# A nanobody against barstar, edit by edit

A glutamate projects from a helix of the target, barstar from Actinomycetes, and the nanobody's CDR2 loop wraps it in hydrogen bonds. Every structure and every effect on binding described here comes from computation rather than experiment.

Target sequence: MPQAEECFALELVERFPPLGKNIDFYYDGPEDFLAHVFFGIEVTREVVAAYVADIGGVSIGGGLDWRGVLGFLNRCLQSGGAAVRTVIGTSFLFQLPTPGHEGYGIVEELDDELARLFESARPNG

Starting nanobody: DVQLVESGGGLVQAGGSLRLSCAASGFTFSEYSMYWGRQAPGKGREWVSFISFLGTYTAYASSVKGRFTISRDNAKNTLYLQMNNLKPEDTALYYCAKGGPNSYGDFASWGQGTQVTVSS

Here is the predicted structure of the unmutated complex.
Amino acid sequence: MPQAEECFALELVERFPPLGKNIDFYYDGPEDFLAHVFFGIEVTREVVAAYVADIGGVSIGGGLDWRGVLGFLNRCLQSGGAAVRTVIGTSFLFQLPTPGHEGYGIVEELDDELARLFESARPNG
Amino acid sequence: DVQLVESGGGLVQAGGSLRLSCAASGFTFSEYSMYWGRQAPGKGREWVSFISFLGTYTAYASSVKGRFTISRDNAKNTLYLQMNNLKPEDTALYYCAKGGPNSYGDFASWGQGTQVTVSS
Repeated sequence: MPQAEECFALELVERFPPLGKNIDFYYDGPEDFLAHVFFGIEVTREVVAAYVADIGGVSIGGGLDWRGVLGFLNRCLQSGGAAVRTVIGTSFLFQLPTPGHEGYGIVEELDDELARLFESARPNG
Repeated sequence: DVQLVESGGGLVQAGGSLRLSCAASGFTFSEYSMYWGRQAPGKGREWVSFISFLGTYTAYASSVKGRFTISRDNAKNTLYLQMNNLKPEDTALYYCAKGGPNSYGDFASWGQGTQVTVSS
């Protein structure tokens, strides 16, 4: 059975191609997409790196539209099911930088639904 | 109004092939991922296949992987399902469904379906 999370990831990477460059590494067999690892490691890493580069005035290869990714994820929370909410909350948002670490400022860029879910996932920031 | 019209179903012997089409209107087809689903008599709806909005990525249920191929032609607003090596257990009403550009798993819009019957 295909995972809802796999279809979600594939739609995300087609909208934001730089996120797809390593997606094959997150498969452990043809039906075994490691969604929580992909969202928590690959998506979080690339989004935070692009954010840090952008606020520092340094362009990075690939040109990931990190603000666009956050906007897309926020809209997905408005209409997505439990699987979508879970991977965004427990993997992507949970793995954002902690206070005092590089890139933590991205937390201030979360729109309403993402911010609400972040508070639930990480109540101490 | 979103309209999805499936065609190409029919009666076929086991081992045979069919190609289903889904004609889409009422939305910008190229902005949405698309799905095929099926429902056998007395059973719940089963996901069959997925294709992303540009067609770069596809996914399949394990029961059809290697036998079915999803494709799309965004210039013709048409979704396809090539079904090869058909088995009696593939007998079902097949329907396409529209995804959402900023949302996931939106199966609220789907067609009337086309019947596929595979005889042994």

Numbering runs sequentially along each chain, without an antibody scheme, which makes that glutamate target E14. Edits are always in the binder, and each mutant is compared with the template, the best design so far.

## CDR2 and the target's glutamate

Q: Binder F53 packs against target E14 and R15, and its backbone hydrogen-bonds to E14. What does F53M do?

A: Predicted affinity is about the same, and the template stays. Methionine keeps the backbone bond and the R15 contact, which suggests the ring is dispensable.

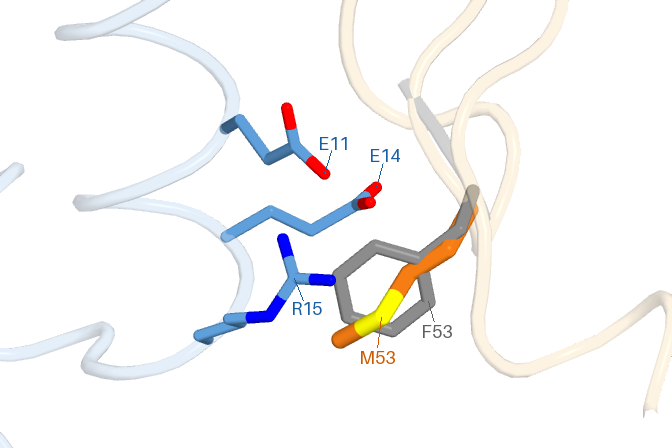
F53M, with the old side chain gray, the new one orange and target E11, E14 and R15 blue. In every panel, a dashed line is a polar contact in that particular model; a bond that most other predictions lack is treated as absent in the text.

Q: Binder S52 hydrogen-bonds to target E14. How does S52T fare?

A: Predicted affinity increases, and this mutant becomes the template. Threonine retains the bond and packs against target L10 and E11, so its extra methyl group probably fills spare room.

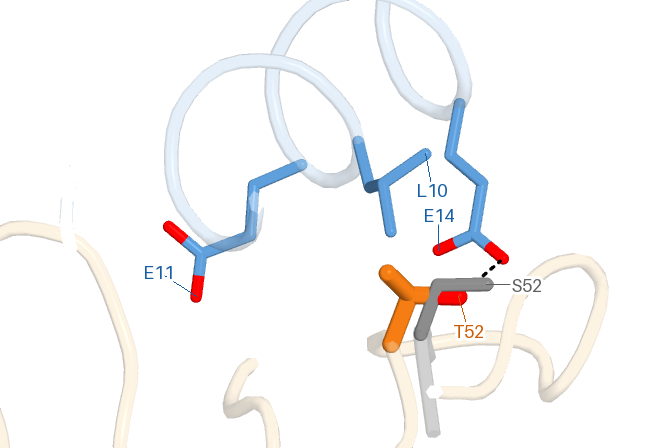
S52T beside target L10, E11 and E14.

## CDR3 and its neighbouring loops

Q: Binder T52 contacts target L10, E11 and E14, P101 grazes target C76, S79 and G80, and Y104 lies against target F8, E11 and V84. What follows from T52R+P101Q+Y104N?

A: Predicted affinity decreases sharply, and the edits are dropped. No reliable pose emerges. Arginine may crowd the helix and asparagine may forfeit the tyrosine's packing, but their effects cannot be separated.

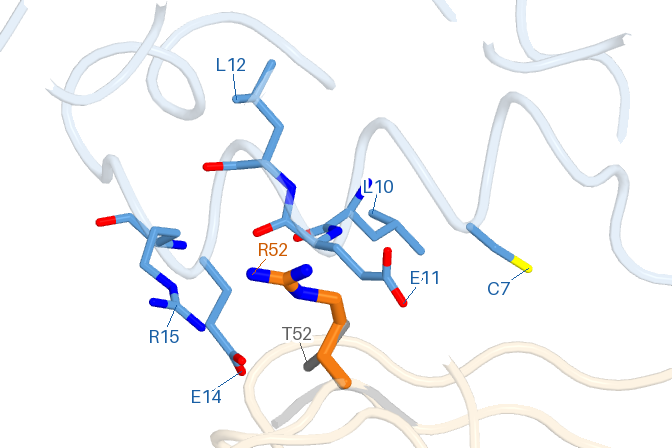
T52R laid onto the template's pose, near target L10, E11, E14 and R15.

Q: Binder N102 hydrogen-bonds to target S79 through both backbone and side chain. What about N102D?

A: Predicted binding hardly changes, so asparagine stays. Aspartate touches S79 without those bonds, while binder Y104 gains packing against target A4 and C7, perhaps in compensation.

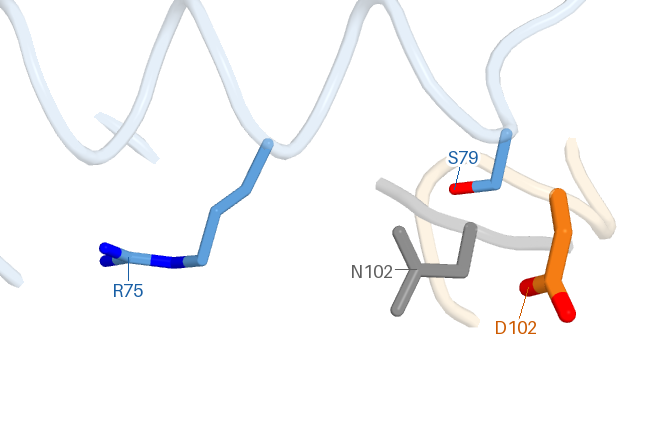
N102D with target R75 and S79.

Q: In CDR1, binder S33 touches target E11 and hydrogen-bonds to it. What does S33H change?

A: It is predicted to impair binding and is discarded. Histidine only brushes E11, and binder T52 loses its contact there too. A small hydroxyl side chain seems better placed to reach the carboxylate.

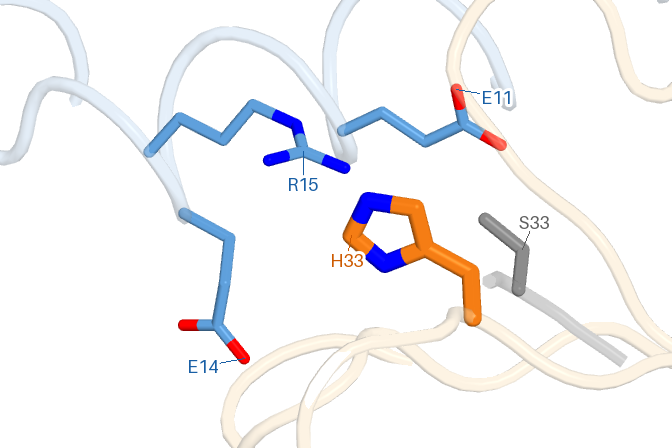
S33H with target E11, E14 and R15.

Q: Binder L54 rests on target E14 and bonds to it through the backbone. What happens with L54K?

A: Predicted affinity holds level, and leucine remains. Lysine makes the same contacts and forms no salt bridge, so the backbone probably matters most here.

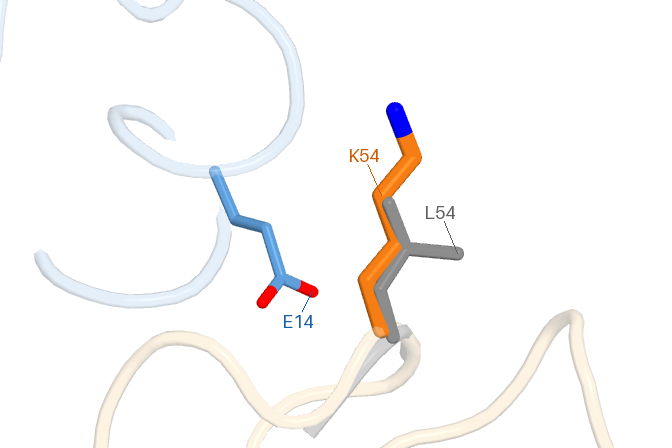
L54K next to target E14.

Q: Binder N102 bonds to target S79, Y104 meets target F8, E11 and V84, and D106 has no lasting partner. How does N102D+Y104P+D106L compare?

A: The combination is predicted to improve binding and becomes the template. D102 forms a salt bridge with target R75 and keeps the backbone bond to S79. P104 packs against target F8 and C76, and L106 reaches target G80. Elsewhere, binder K65 bonds to the backbone of target P30. Since N102D alone makes little difference, its neighbours may reshape the loop to bring the charges together, though no single edit can take the credit.

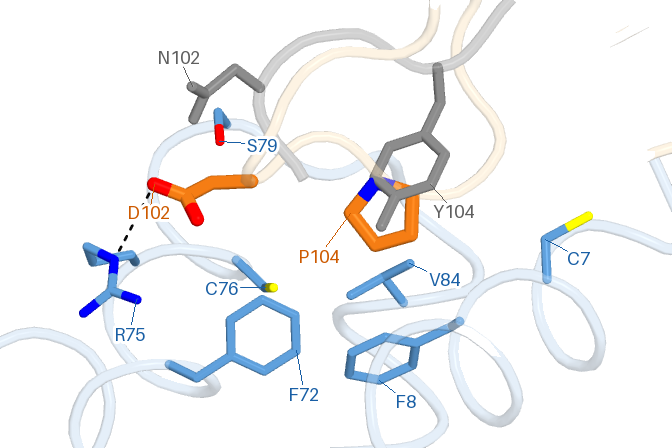
Y104P and N102D with target F8, R75, C76 and S79, the old binder laid onto the new pose.

## CDR2's turn and CDR3's contact with target R75

Q: In this template, binder L54 still has its packing and backbone bond to target E14. What does L54K do here?

A: Predicted affinity is again essentially unchanged, and the edit is left out. The contacts persist, consistent with a position that accepts either side chain.

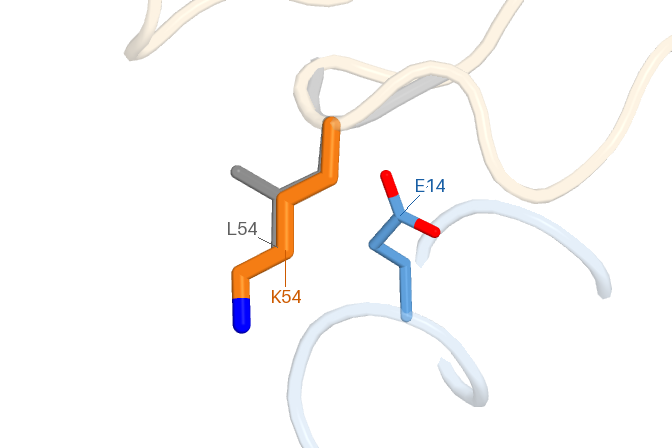
L54K and target E14.

Q: Binder D102 has a salt bridge to target R75 and a backbone bond to target S79. What is the effect of D102M?

A: Predicted affinity decreases, so aspartate stays. Methionine keeps the backbone bond and packs against target F72 and R75, while binder L106 loses target G80. Nonpolar contact apparently cannot replace the charge pair.

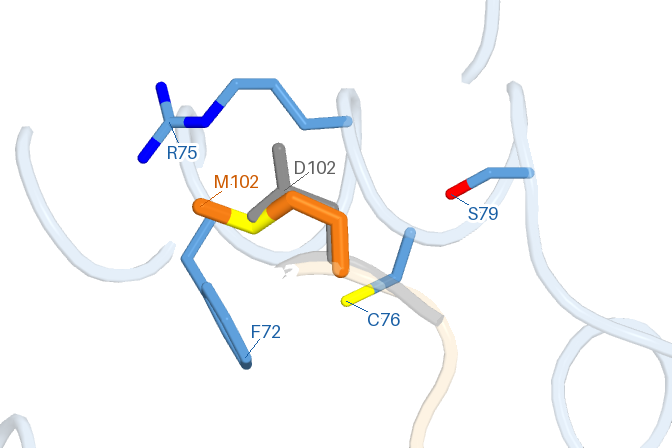
D102M among target F72, R75, C76 and S79.

Q: The backbone of binder G55 hydrogen-bonds to target E14. How does G55K fare?

A: The edit is predicted to impair binding and is not kept. Lysine loses the bond and scarcely reaches E14, despite their opposite charges. Glycine may permit a backbone shape that this turn needs.

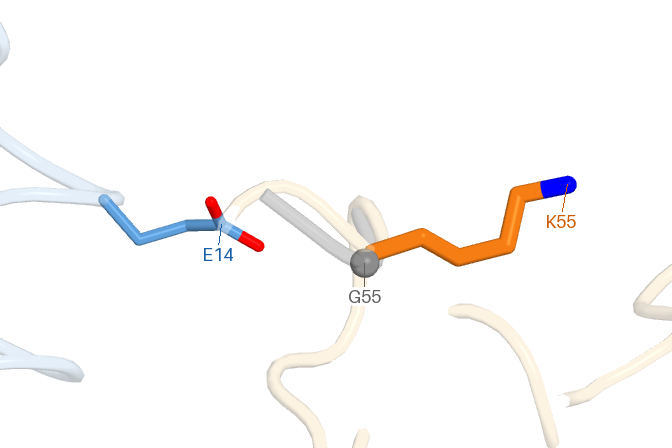
G55K beside target E14.

Q: What does D102T do to the binder residue that engages target R75 and S79?

A: Predicted affinity decreases, leaving the template as it is. Threonine lies against target G80 instead, and binder K65 loses its bond to target P30. As with methionine, the missing salt bridge is a likely cause.

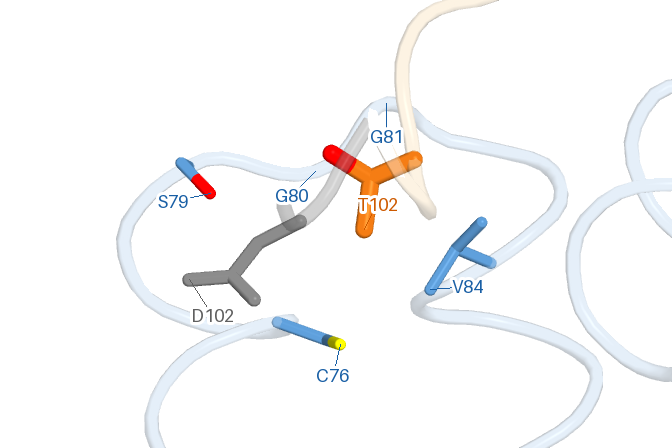
D102T with target S79, G80 and G81, the old binder laid onto the new pose.

Q: Binder T52 contacts target L10 and E14, P101 has a backbone hydrogen bond with target R15, and S103 skims target S79. What comes of T52R+P101W+S103H?

A: A large decrease in predicted affinity rules this mutant out. It cannot be placed on the target with confidence, so contacts offer no explanation. Both mutants carrying T52R fare badly, which casts suspicion on the bulky arginine without isolating it.

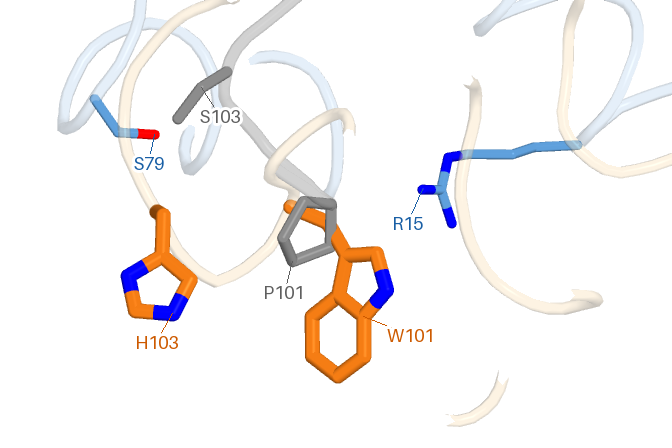
P101W and S103H laid onto the template's pose, with target R15 and S79.

## The aromatic side chains and the target's N-terminal region

Q: Binder F50 covers target C7 and L10, T58 grazes that same leucine, and D102 pairs with target R75. What does F50Y+T58V+D102F bring?

A: It is predicted to impair binding greatly and is set aside. The pose shifts: Y50 keeps C7 and bonds to target E11 but leaves L10, V58 makes no stable contact, and F102 touches R75 without a salt bridge. Losing the charge pair plausibly contributes, although the other edits may too.

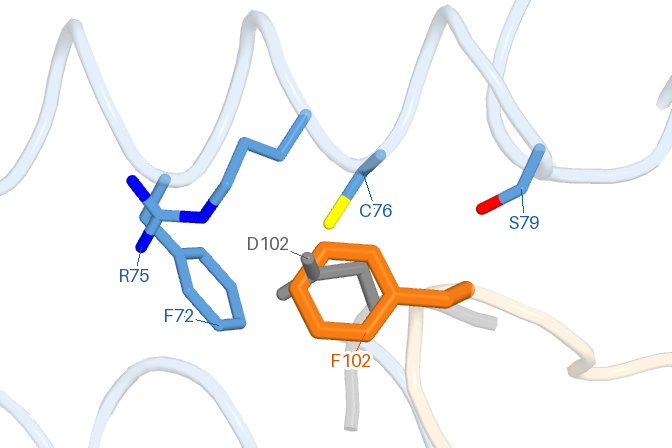
D102F with target F72, R75, C76 and S79.

Q: Binder Y57 lies across target L10, V13 and E14. What happens with Y57D?

A: Predicted affinity decreases steeply, and tyrosine is retained. There is no dependable pose to inspect, but aspartate probably uncovers a hydrophobic patch while putting a negative charge near E14.

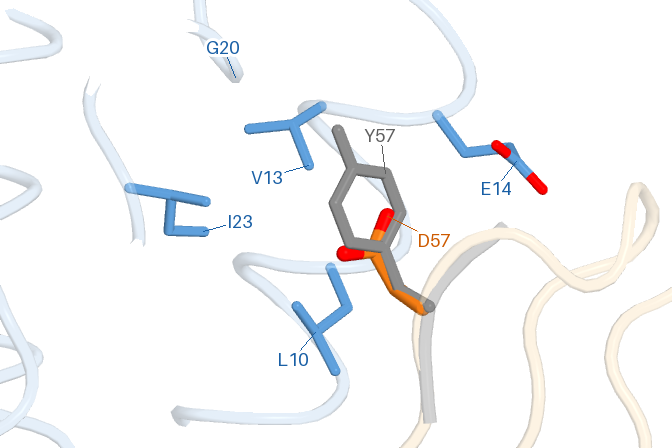
Y57D laid onto the template's pose, near target L10, V13 and E14.

Q: Binder Y57 covers that patch, S103 lightly touches target S79, and P104 sits against target F8 and C76. How does Y57T+S103Q+P104S compare?

A: These edits are predicted to impair binding severely, and none is carried forward. The pose is uncertain. Loss of the tyrosine ring would fit the Y57D result, though removing proline could also loosen CDR3.

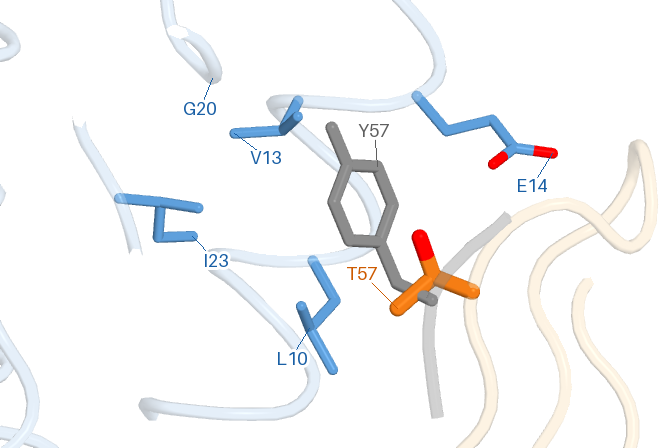
Y57T with target L10, V13 and E14.

Q: Binder F107 makes no consistent contact with the target. What does F107V do?

A: Predicted affinity increases, and the mutant becomes the template. Valine packs against target M1, while binder Y35, T52 and T56 gain packing against target P2, E11 and E14, respectively. The smaller side chain may let the nanobody settle closer.

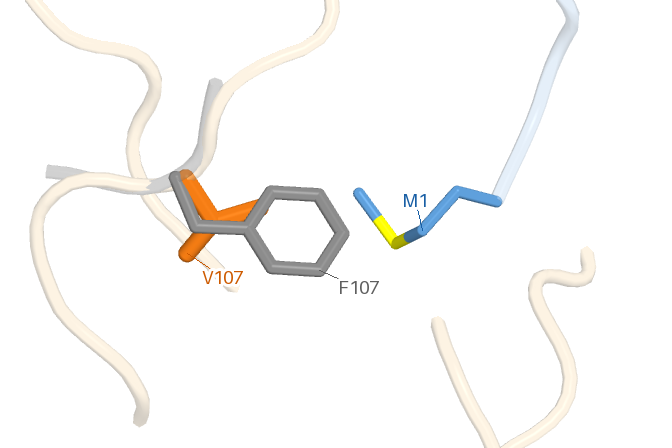
F107V beside target M1.

Q: Binder F50 rests on target C7 and L10, D102 now forms salt bridges with target R15 and R75, and G105 brushes target M1, A4 and C7. What follows from F50W+D102M+G105M?

A: Predicted affinity decreases greatly, and the template stands. In a shifted pose, W50 adds contact with target E11, M102 moves to target G80, G81 and V84, and M105 finds no regular partner. D102M is already unfavorable alone in an earlier template, so the lost salt bridges probably explain part of the drop.

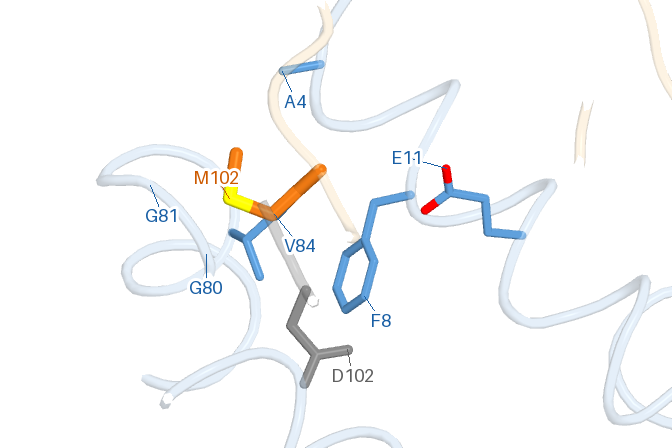
D102M with target G80, G81 and V84, the old binder laid onto the new pose.

## The whole interface

The best design of the series carries S52T+N102D+Y104P+D106L+F107V, and its predicted affinity is far higher than the starting nanobody's.

Final nanobody: DVQLVESGGGLVQAGGSLRLSCAASGFTFSEYSMYWGRQAPGKGREWVSFITFLGTYTAYASSVKGRFTISRDNAKNTLYLQMNNLKPEDTALYYCAKGGPDSPGLVASWGQGTQVTVSS

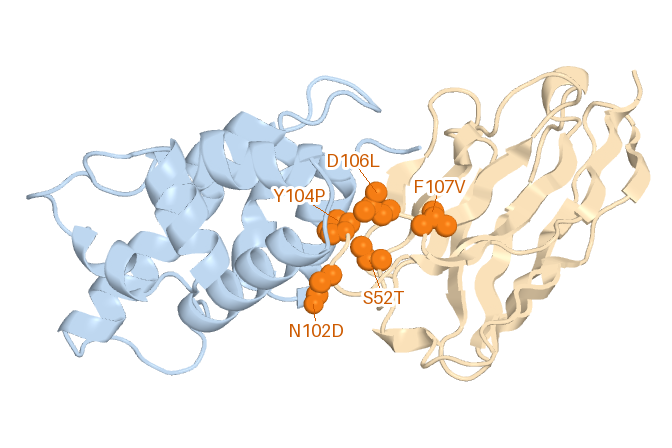
The final complex, with the target pale blue, the binder pale orange and the side chains that differ from the start as orange spheres.

The predictions favor a binder that cups target E14 with residues 52 to 56. Threonine suits position 52 and glycine position 55, while positions 53 and 54, which bond through the backbone, tolerate methionine and lysine respectively. Nearby, they favor a small hydrogen-bonding side chain at binder position 33, facing target E11, and the aromatic Y57 over target L10 and V13. Binder F50 covers target C7 and L10, although no edit tests it alone.

In CDR3, the favored arrangement is an aspartate at 102 within reach of target R15 and R75, accompanied by proline at 104 and leucine at 106, with a compact valine at 107 against target M1.

The predictions argue against histidine at 33, lysine at 55, an acid at 57, and an uncharged residue at 102 once the salt bridge is in place. Arginine at 52 also looks risky, though that evidence comes only from combined edits.